Biochemist: The target is a bifunctional PLP-dependent enzyme from the Terrabacteria group, with beta-cystathionase and maltose regulon repressor activities. Its sequence here, possibly a single domain, is: MPEGTYMIFLDCTEYCQQTGKNLDEVLKAGWNVGVGWQDGRKFKGSCHIRMNLAVPFSRIQEACDRLEKYVFVK

The starting design is an 82-residue minibinder: VRMSRRDLRRLLRLVTGRDDFSDAKIDRALALIHRYQERGNYPSPSPAQRADDAPGAPDPVISYVDNEPPPPDAEVFDMPSL

Structure prediction before any mutation:
């Protein structure tokens, strides 16, 4: 079994286009609420976010709650 | 208590704005997520760094994993054609 973390690579282009926000604004908003995701442009994505999901599920649930409430406001 | 298809689709909808990923792609990602979540060897957040700079800031829930290359089988959720 491999050791280490599991990352997913997420395309945020549609959100940015629909809202007029850029990737930097989305990244910062996540960091401000304790979601330490990564700028995917450093990993060959044009408007992507790299997110570690190798954490207990309760942390992913809290991250989604914070993201929905404070980052991806609709 | 594991991440379900619904939970992963929620995260994807929030970030990518899409909910049209196939069940097969969702299940492949879940299998890997479940494997790492069950092993219990998680990166720890660094709450001491945040407490030093911003005592009112919320505790981290997702850790930044610096300089680690993506796994070779990482699922990519970009603008794919299905």
């Amino acid at each position: 079994m491999p050791e280490g973390t599991y990352m997913i690579f997420l395309d945020c282009t549609e959100y940015c286009q629909q809202t007029g926000k850029n990737l930097d604004e989305v990244l910062k908003a996540g960091w401000n609420v304790g979601v330490g995701w990564q700028d995917g442009r450093k990993f060959k994505g044009s408007c992507h976010i790299r997110m570690n999901l190798a954490v207990p599920f309760s942390r992913i649930q809290e991250a989604c709650d914070r993201l929905e409430k404070y980052v991806f406001v609709k | 208590v594991r991440m379900s298809r619904r939970d992963l689709r929620r995260l994807l909808r929030l970030v990518t704005g899409r909910d049209d990923f196939s069940d097969a792609k969702i299940d492949r990602a879940l299998a890997l997520i479940h494997r790492y979540q069950e092993r219990g060897n998680y990166p720890s957040p660094s709450p001491a760094q945040r407490a030093d700079d911003a005592p009112g800031a919320p505790d981290p829930v997702i850790s930044y994993v610096d300089n680690e290359p993506p796994p070779p089988d990482a699922e990519v959720f970009d603008m794919p054609s299905l």

What does the site look like?

Structural biologist: The binder's first two helices cover a largely hydrophobic surface that includes target Y6, L10, L53, C64 and F72. A long binder loop makes backbone hydrogen bonds with target G34, G36 and F9. All structures and binding changes here are computed, not measured.

Biochemist: Trial 1 changes the binder's V to M at position 65, E to Y at 75 and F to M at 77. Is it predicted to bind more strongly?

Structural biologist: No, it is predicted to bind more weakly. Originally, V65 touches target T5, M7 and N52, while the backbones of V65, E75 and F77 bond to target Q38, Y6 and F9, respectively. The variant cannot be placed reliably, and no single mutation can be blamed.

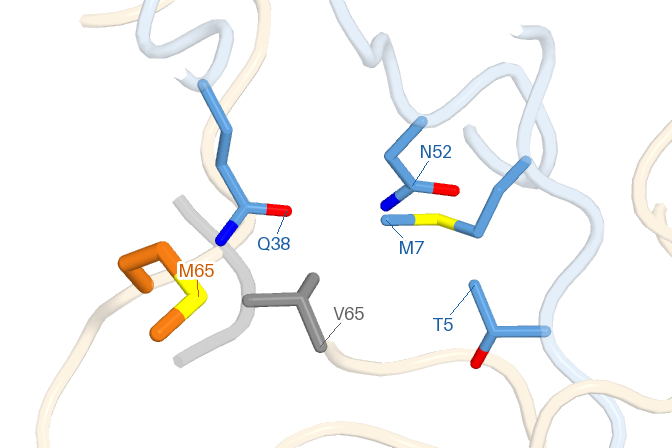
V to M at position 65, with the old side chain gray, the new one orange, and target T5, M7, Q38 and N52 blue. The close-ups each come from a single predicted structure, whose polar contacts are dashed; the text follows the consensus of the predictions, so the two can differ.

Biochemist: Is trial 2, Y to D at position 42, enhancing, neutral or detrimental?

Structural biologist: Neutral, by prediction. This loop tyrosine lies against target A54, V55 and P56. Aspartate keeps P56 and forms a salt bridge with target R59, which loses its contact with binder P45. The charge pairing may offset the lost packing.

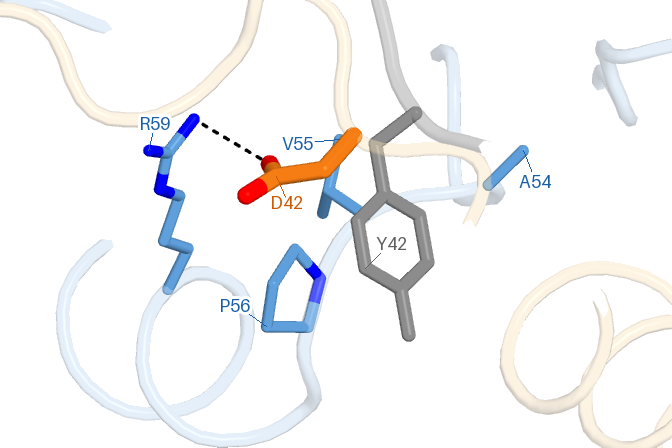
Y to D at position 42, with target A54, V55, P56 and R59.

Biochemist: What would you anticipate from trial 3: T to K at position 16, Y to I at 36 and D to Y at 78?

Structural biologist: A large decline in predicted binding. T16 in the first helix meets target L10 and D11, Y36 in the second covers target G4, T5, Y6 and A54, and loop residue D78 only grazes the surface. No dependable pose emerges to show which mutation matters.

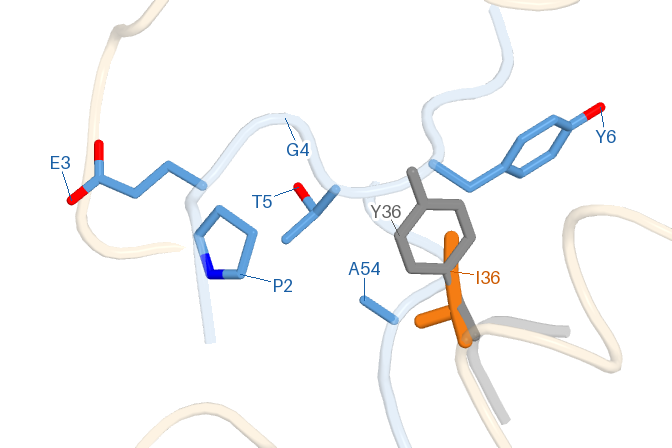
Y to I at position 36, with target G4, T5, Y6 and A54.

Biochemist: Does trial 4, E to M at position 75, tend to improve or spoil binding?

Structural biologist: It tends to spoil predicted binding, and leaves the placement uncertain. E75 bonds to target Y6 through its backbone, which methionine also has, so that contact doesn't explain the result.

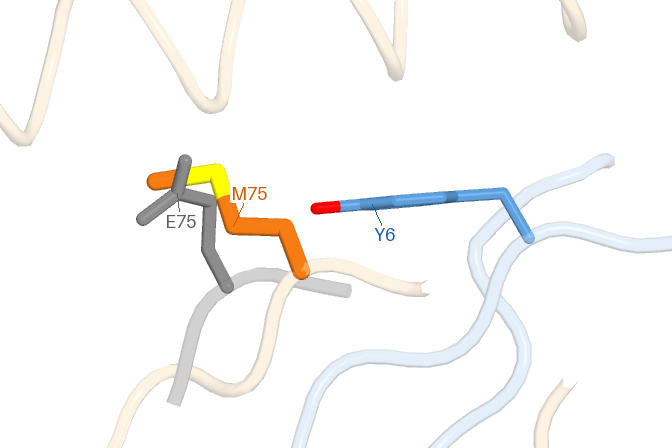
E to M at position 75, overlaid on the earlier pose beside target Y6.

Biochemist: Does trial 5, I to M at position 33, bind less well than the working design, still our starting sequence?

Structural biologist: Yes, less well in the prediction. I33, in the second helix, rests against target Y6 and L53. The variant has no trustworthy pose, but a compact, branched side chain may fit there better than flexible methionine.

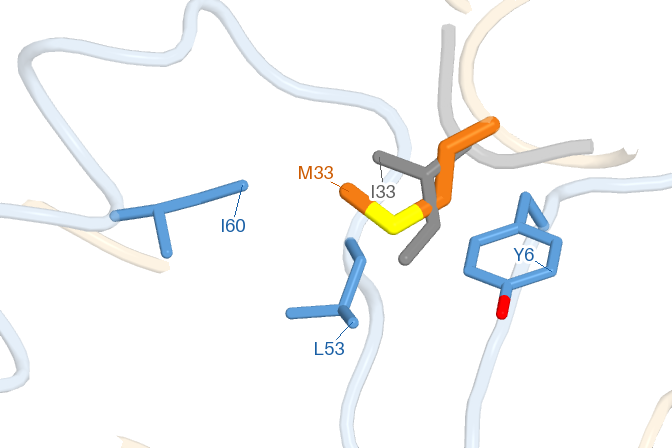
I to M at position 33, with target Y6, L53 and I60.

Biochemist: Is trial 6, G to M at position 17, predicted to bind more strongly?

Structural biologist: Yes, modelled binding is stronger, and this becomes the working design. Just past the first helix, glycine hardly reaches target E14. Methionine lies along target E14, Y15 and Q18, plausibly adding useful packing against that helix.

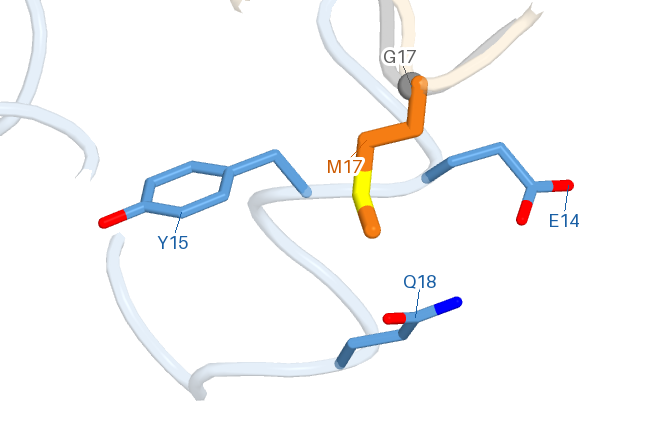
G to M at position 17, with target E14, Y15 and Q18.

Biochemist: How would you classify trial 7: V to F at position 15, T to P at 16 and Y to L at 36?

Structural biologist: Strongly detrimental to predicted binding, with no reliable pose. Beforehand, V15 contacts target L10, C12 and F72, T16 meets target L10, and Y36 meets target Y6 and A54. Phenylalanine might crowd the interface and proline might distort the helix, but neither is tested alone.

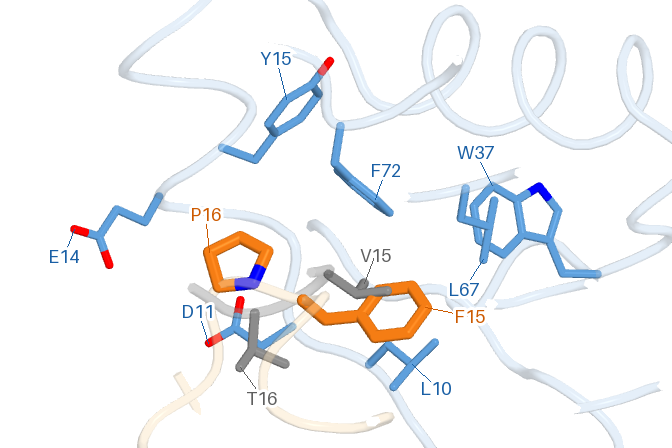
V to F at position 15 and T to P at 16, with target L10, D11 and F72.

Biochemist: What do you expect from trial 8: Y to A at position 36, D to R at 52 and D to F at 53?

Structural biologist: A predicted improvement, and all three carry forward. Neither aspartate has a steady target contact. Now R52, in the third helix, and neighboring F53 both lie against target W31, with F53 also reaching target G34 and G36. A36 keeps target A54 but loses Y6, and binder V65 loses contacts too. Covering the tryptophan's broad ring may outweigh those losses, though the credit belongs to the set.

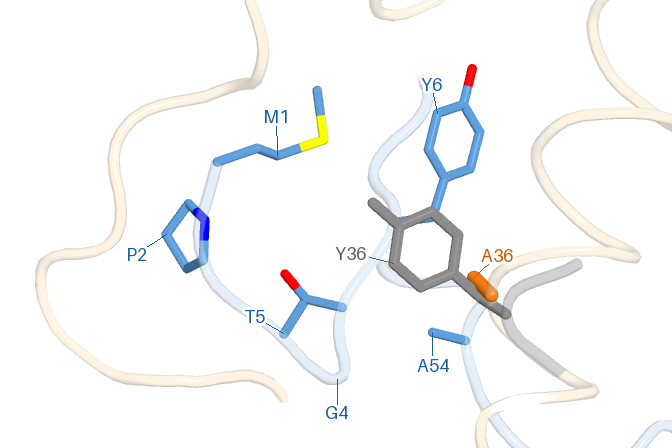
Y to A at position 36, with target G4, T5, Y6 and A54.

Biochemist: Does trial 9, M to A at position 79, help or hurt binding?

Structural biologist: It seems to do neither in the prediction, so M79 stays. Both residues bond to target D11 through the loop's backbone, which suggests the long side chain adds little.

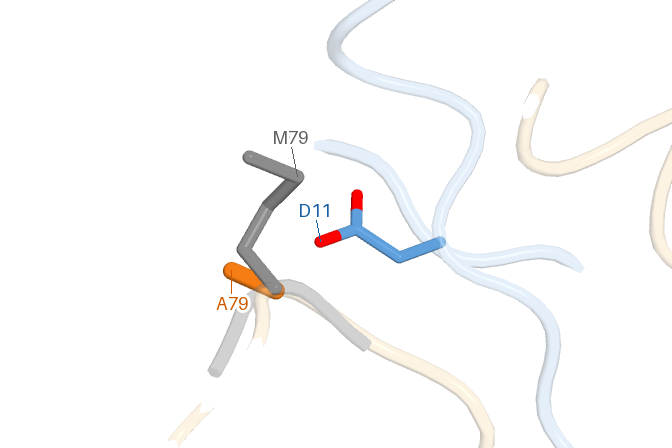
M to A at position 79, with target D11.

Biochemist: Trial 10 pairs V to P at position 1 with M to A at 79. Does it bind less well than the working design?

Structural biologist: No, it is predicted to bind better, and both are kept. Proline only brushes target F57, where valine packed. A79 keeps its backbone bond and also packs against target D11. Binder D78 gains a hydrogen bond to target H48, but sits near the like-charged D11. Since A79 alone is neutral, proline or the pairing seems responsible, though the contacts don't clearly show why.

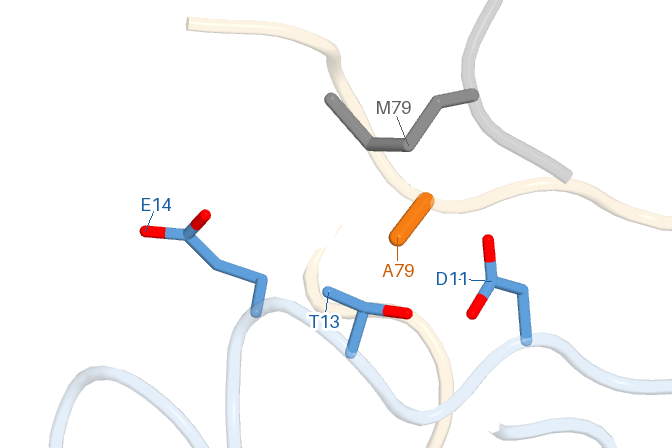
M to A at position 79, with target D11, T13 and E14.

Biochemist: Is trial 11, A to L at position 54, predicted to bind more strongly?

Structural biologist: No, computed binding is comparable, so alanine stays. Either loop residue touches target N32, and leucine's extra bulk finds no new partner.

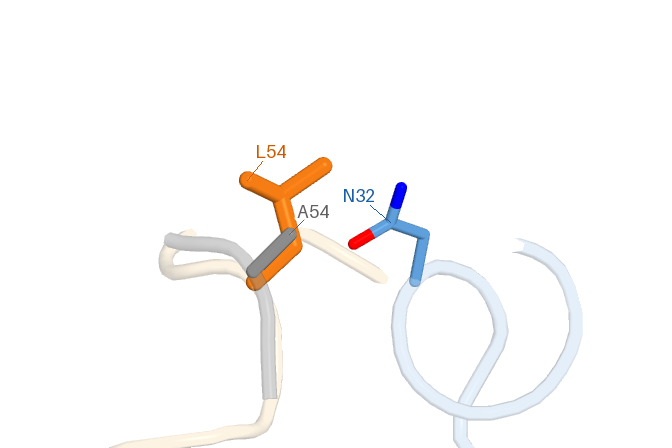
A to L at position 54, with target N32.

Biochemist: Trial 12 changes M to G at position 17 and V to A at 61. Enhancing, neutral or detrimental?

Structural biologist: Predicted to be neutral, and neither is kept. Glycine gives up methionine's packing. In the long loop, A61 loses target R66 but retains R59, E62, A63 and the backbone bond to G34. Given methionine's earlier benefit, either alanine compensates or M17 matters less in this background.

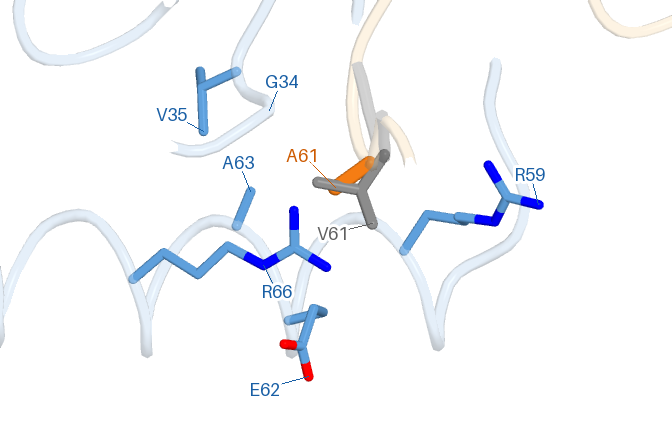
V to A at position 61, with target G34, R59, E62, A63 and R66.

Biochemist: What would you anticipate from trial 13, L to Q at position 82?

Structural biologist: An improvement in computed binding, so it joins the working design. The terminal leucine only skims target E14 and Q17. Glutamine hydrogen-bonds to Q17, so its amide probably suits this polar edge better.

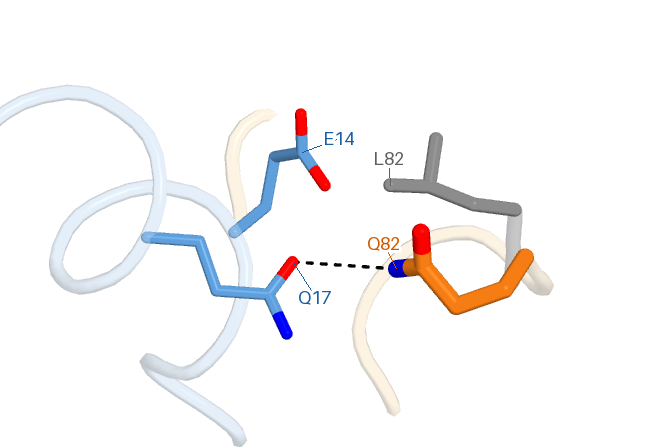
L to Q at position 82, with target E14 and Q17.

Biochemist: Trial 14 changes L to V at position 11, V to W at 15 and F to R at 77. Does that improve or spoil binding?

Structural biologist: It is predicted to spoil it badly. In the first helix, V11 keeps target C64 but loses M51 and L53, which bulky W15 now reaches. R77 meets target F9 and F43, giving up phenylalanine's packing with I8 and L10 and its backbone bonds to F9 and D11. Rearranged hydrophobic packing and shifted strand pairing could both contribute.

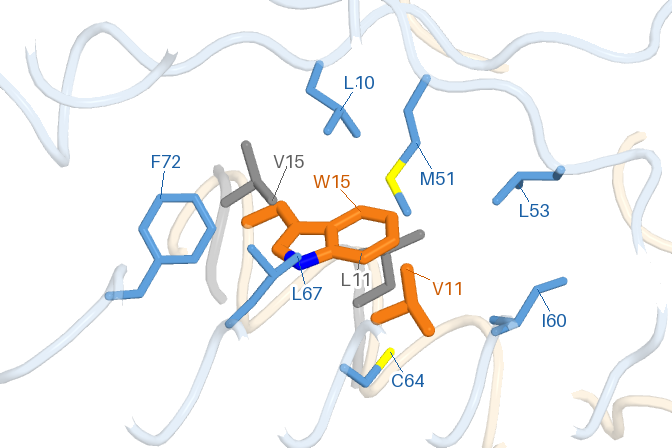
V to W at position 15 and L to V at 11, with target L10, M51, L53, C64 and F72.

Biochemist: Does trial 15, A to M at position 29, bind less well than the working design?

Structural biologist: Yes, less well as modelled. Alanine in the second helix scarcely touches target Y6. Methionine reaches target I8, but binder E68 and P70 lose their contacts with target R50, and P70 also leaves target F9. The added bulk may displace that loop.

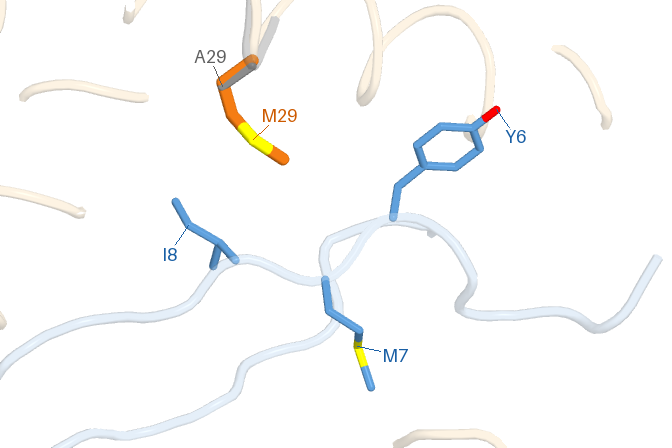
A to M at position 29, with target Y6, M7 and I8.

Biochemist: Is trial 16, R to L at position 52 and F to L at 53, predicted to bind more strongly?

Structural biologist: No, predicted binding is weaker. Both leucines still touch target W31, but position 53 loses target G34 and G36, and binder Q49 and Y64 lose W31. The arginine and phenylalanine pair seems to cover this patch more fully.

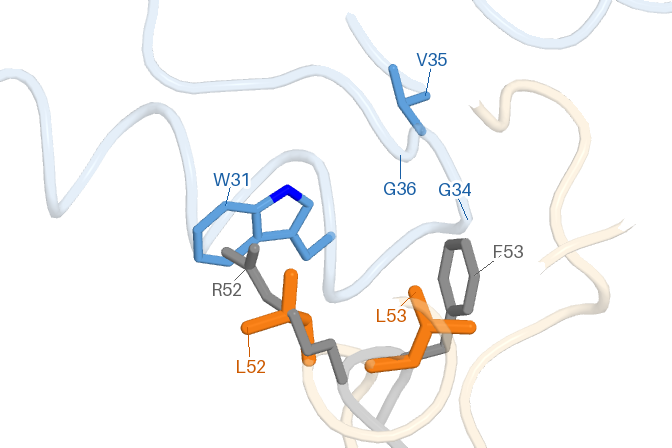
F to L at position 53 and R to L at 52, with target W31, G34, V35 and G36.

Biochemist: Which design ranks best overall?

Structural biologist: The one from trial 13, predicted to bind far better than the start, with a confidently modelled interface. It carries P1, M17, A36, R52, F53, A79 and Q82: PRMSRRDLRRLLRLVTMRDDFSDAKIDRALALIHRAQERGNYPSPSPAQRARFAPGAPDPVISYVDNEPPPPDAEVFDAPSQ

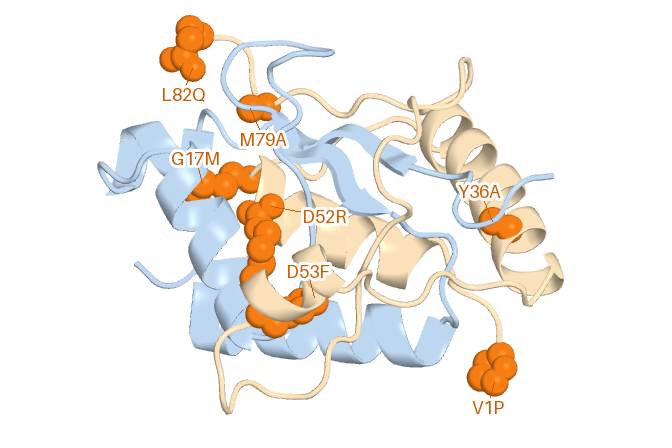
The final complex, with the target pale blue, the binder pale orange and side chains that differ from the start as orange spheres.

Biochemist: What does this target want from a binder?

Structural biologist: The predictions favor aliphatic side chains at binder L11, L14, V15 and I33 against the hydrophobic surface, with R10 pairing with target D65 and E68. In the loop, V61 and I62 supply backbone bonds, and aromatic F77 combines packing with strand pairing. At the edges, they favor R52 and F53 together over target W31, polar Q82 beside target Q17 and, less certainly, methionine at 17. Alanine suffices at 79, and at 36 alongside R52 and F53.

They disfavor methionine at binder positions 29, 33 or 75, paired leucines at 52 and 53, and the combinations that enlarge V15 or replace T16 or F77. A new contact seems worth little if it unseats the long loop.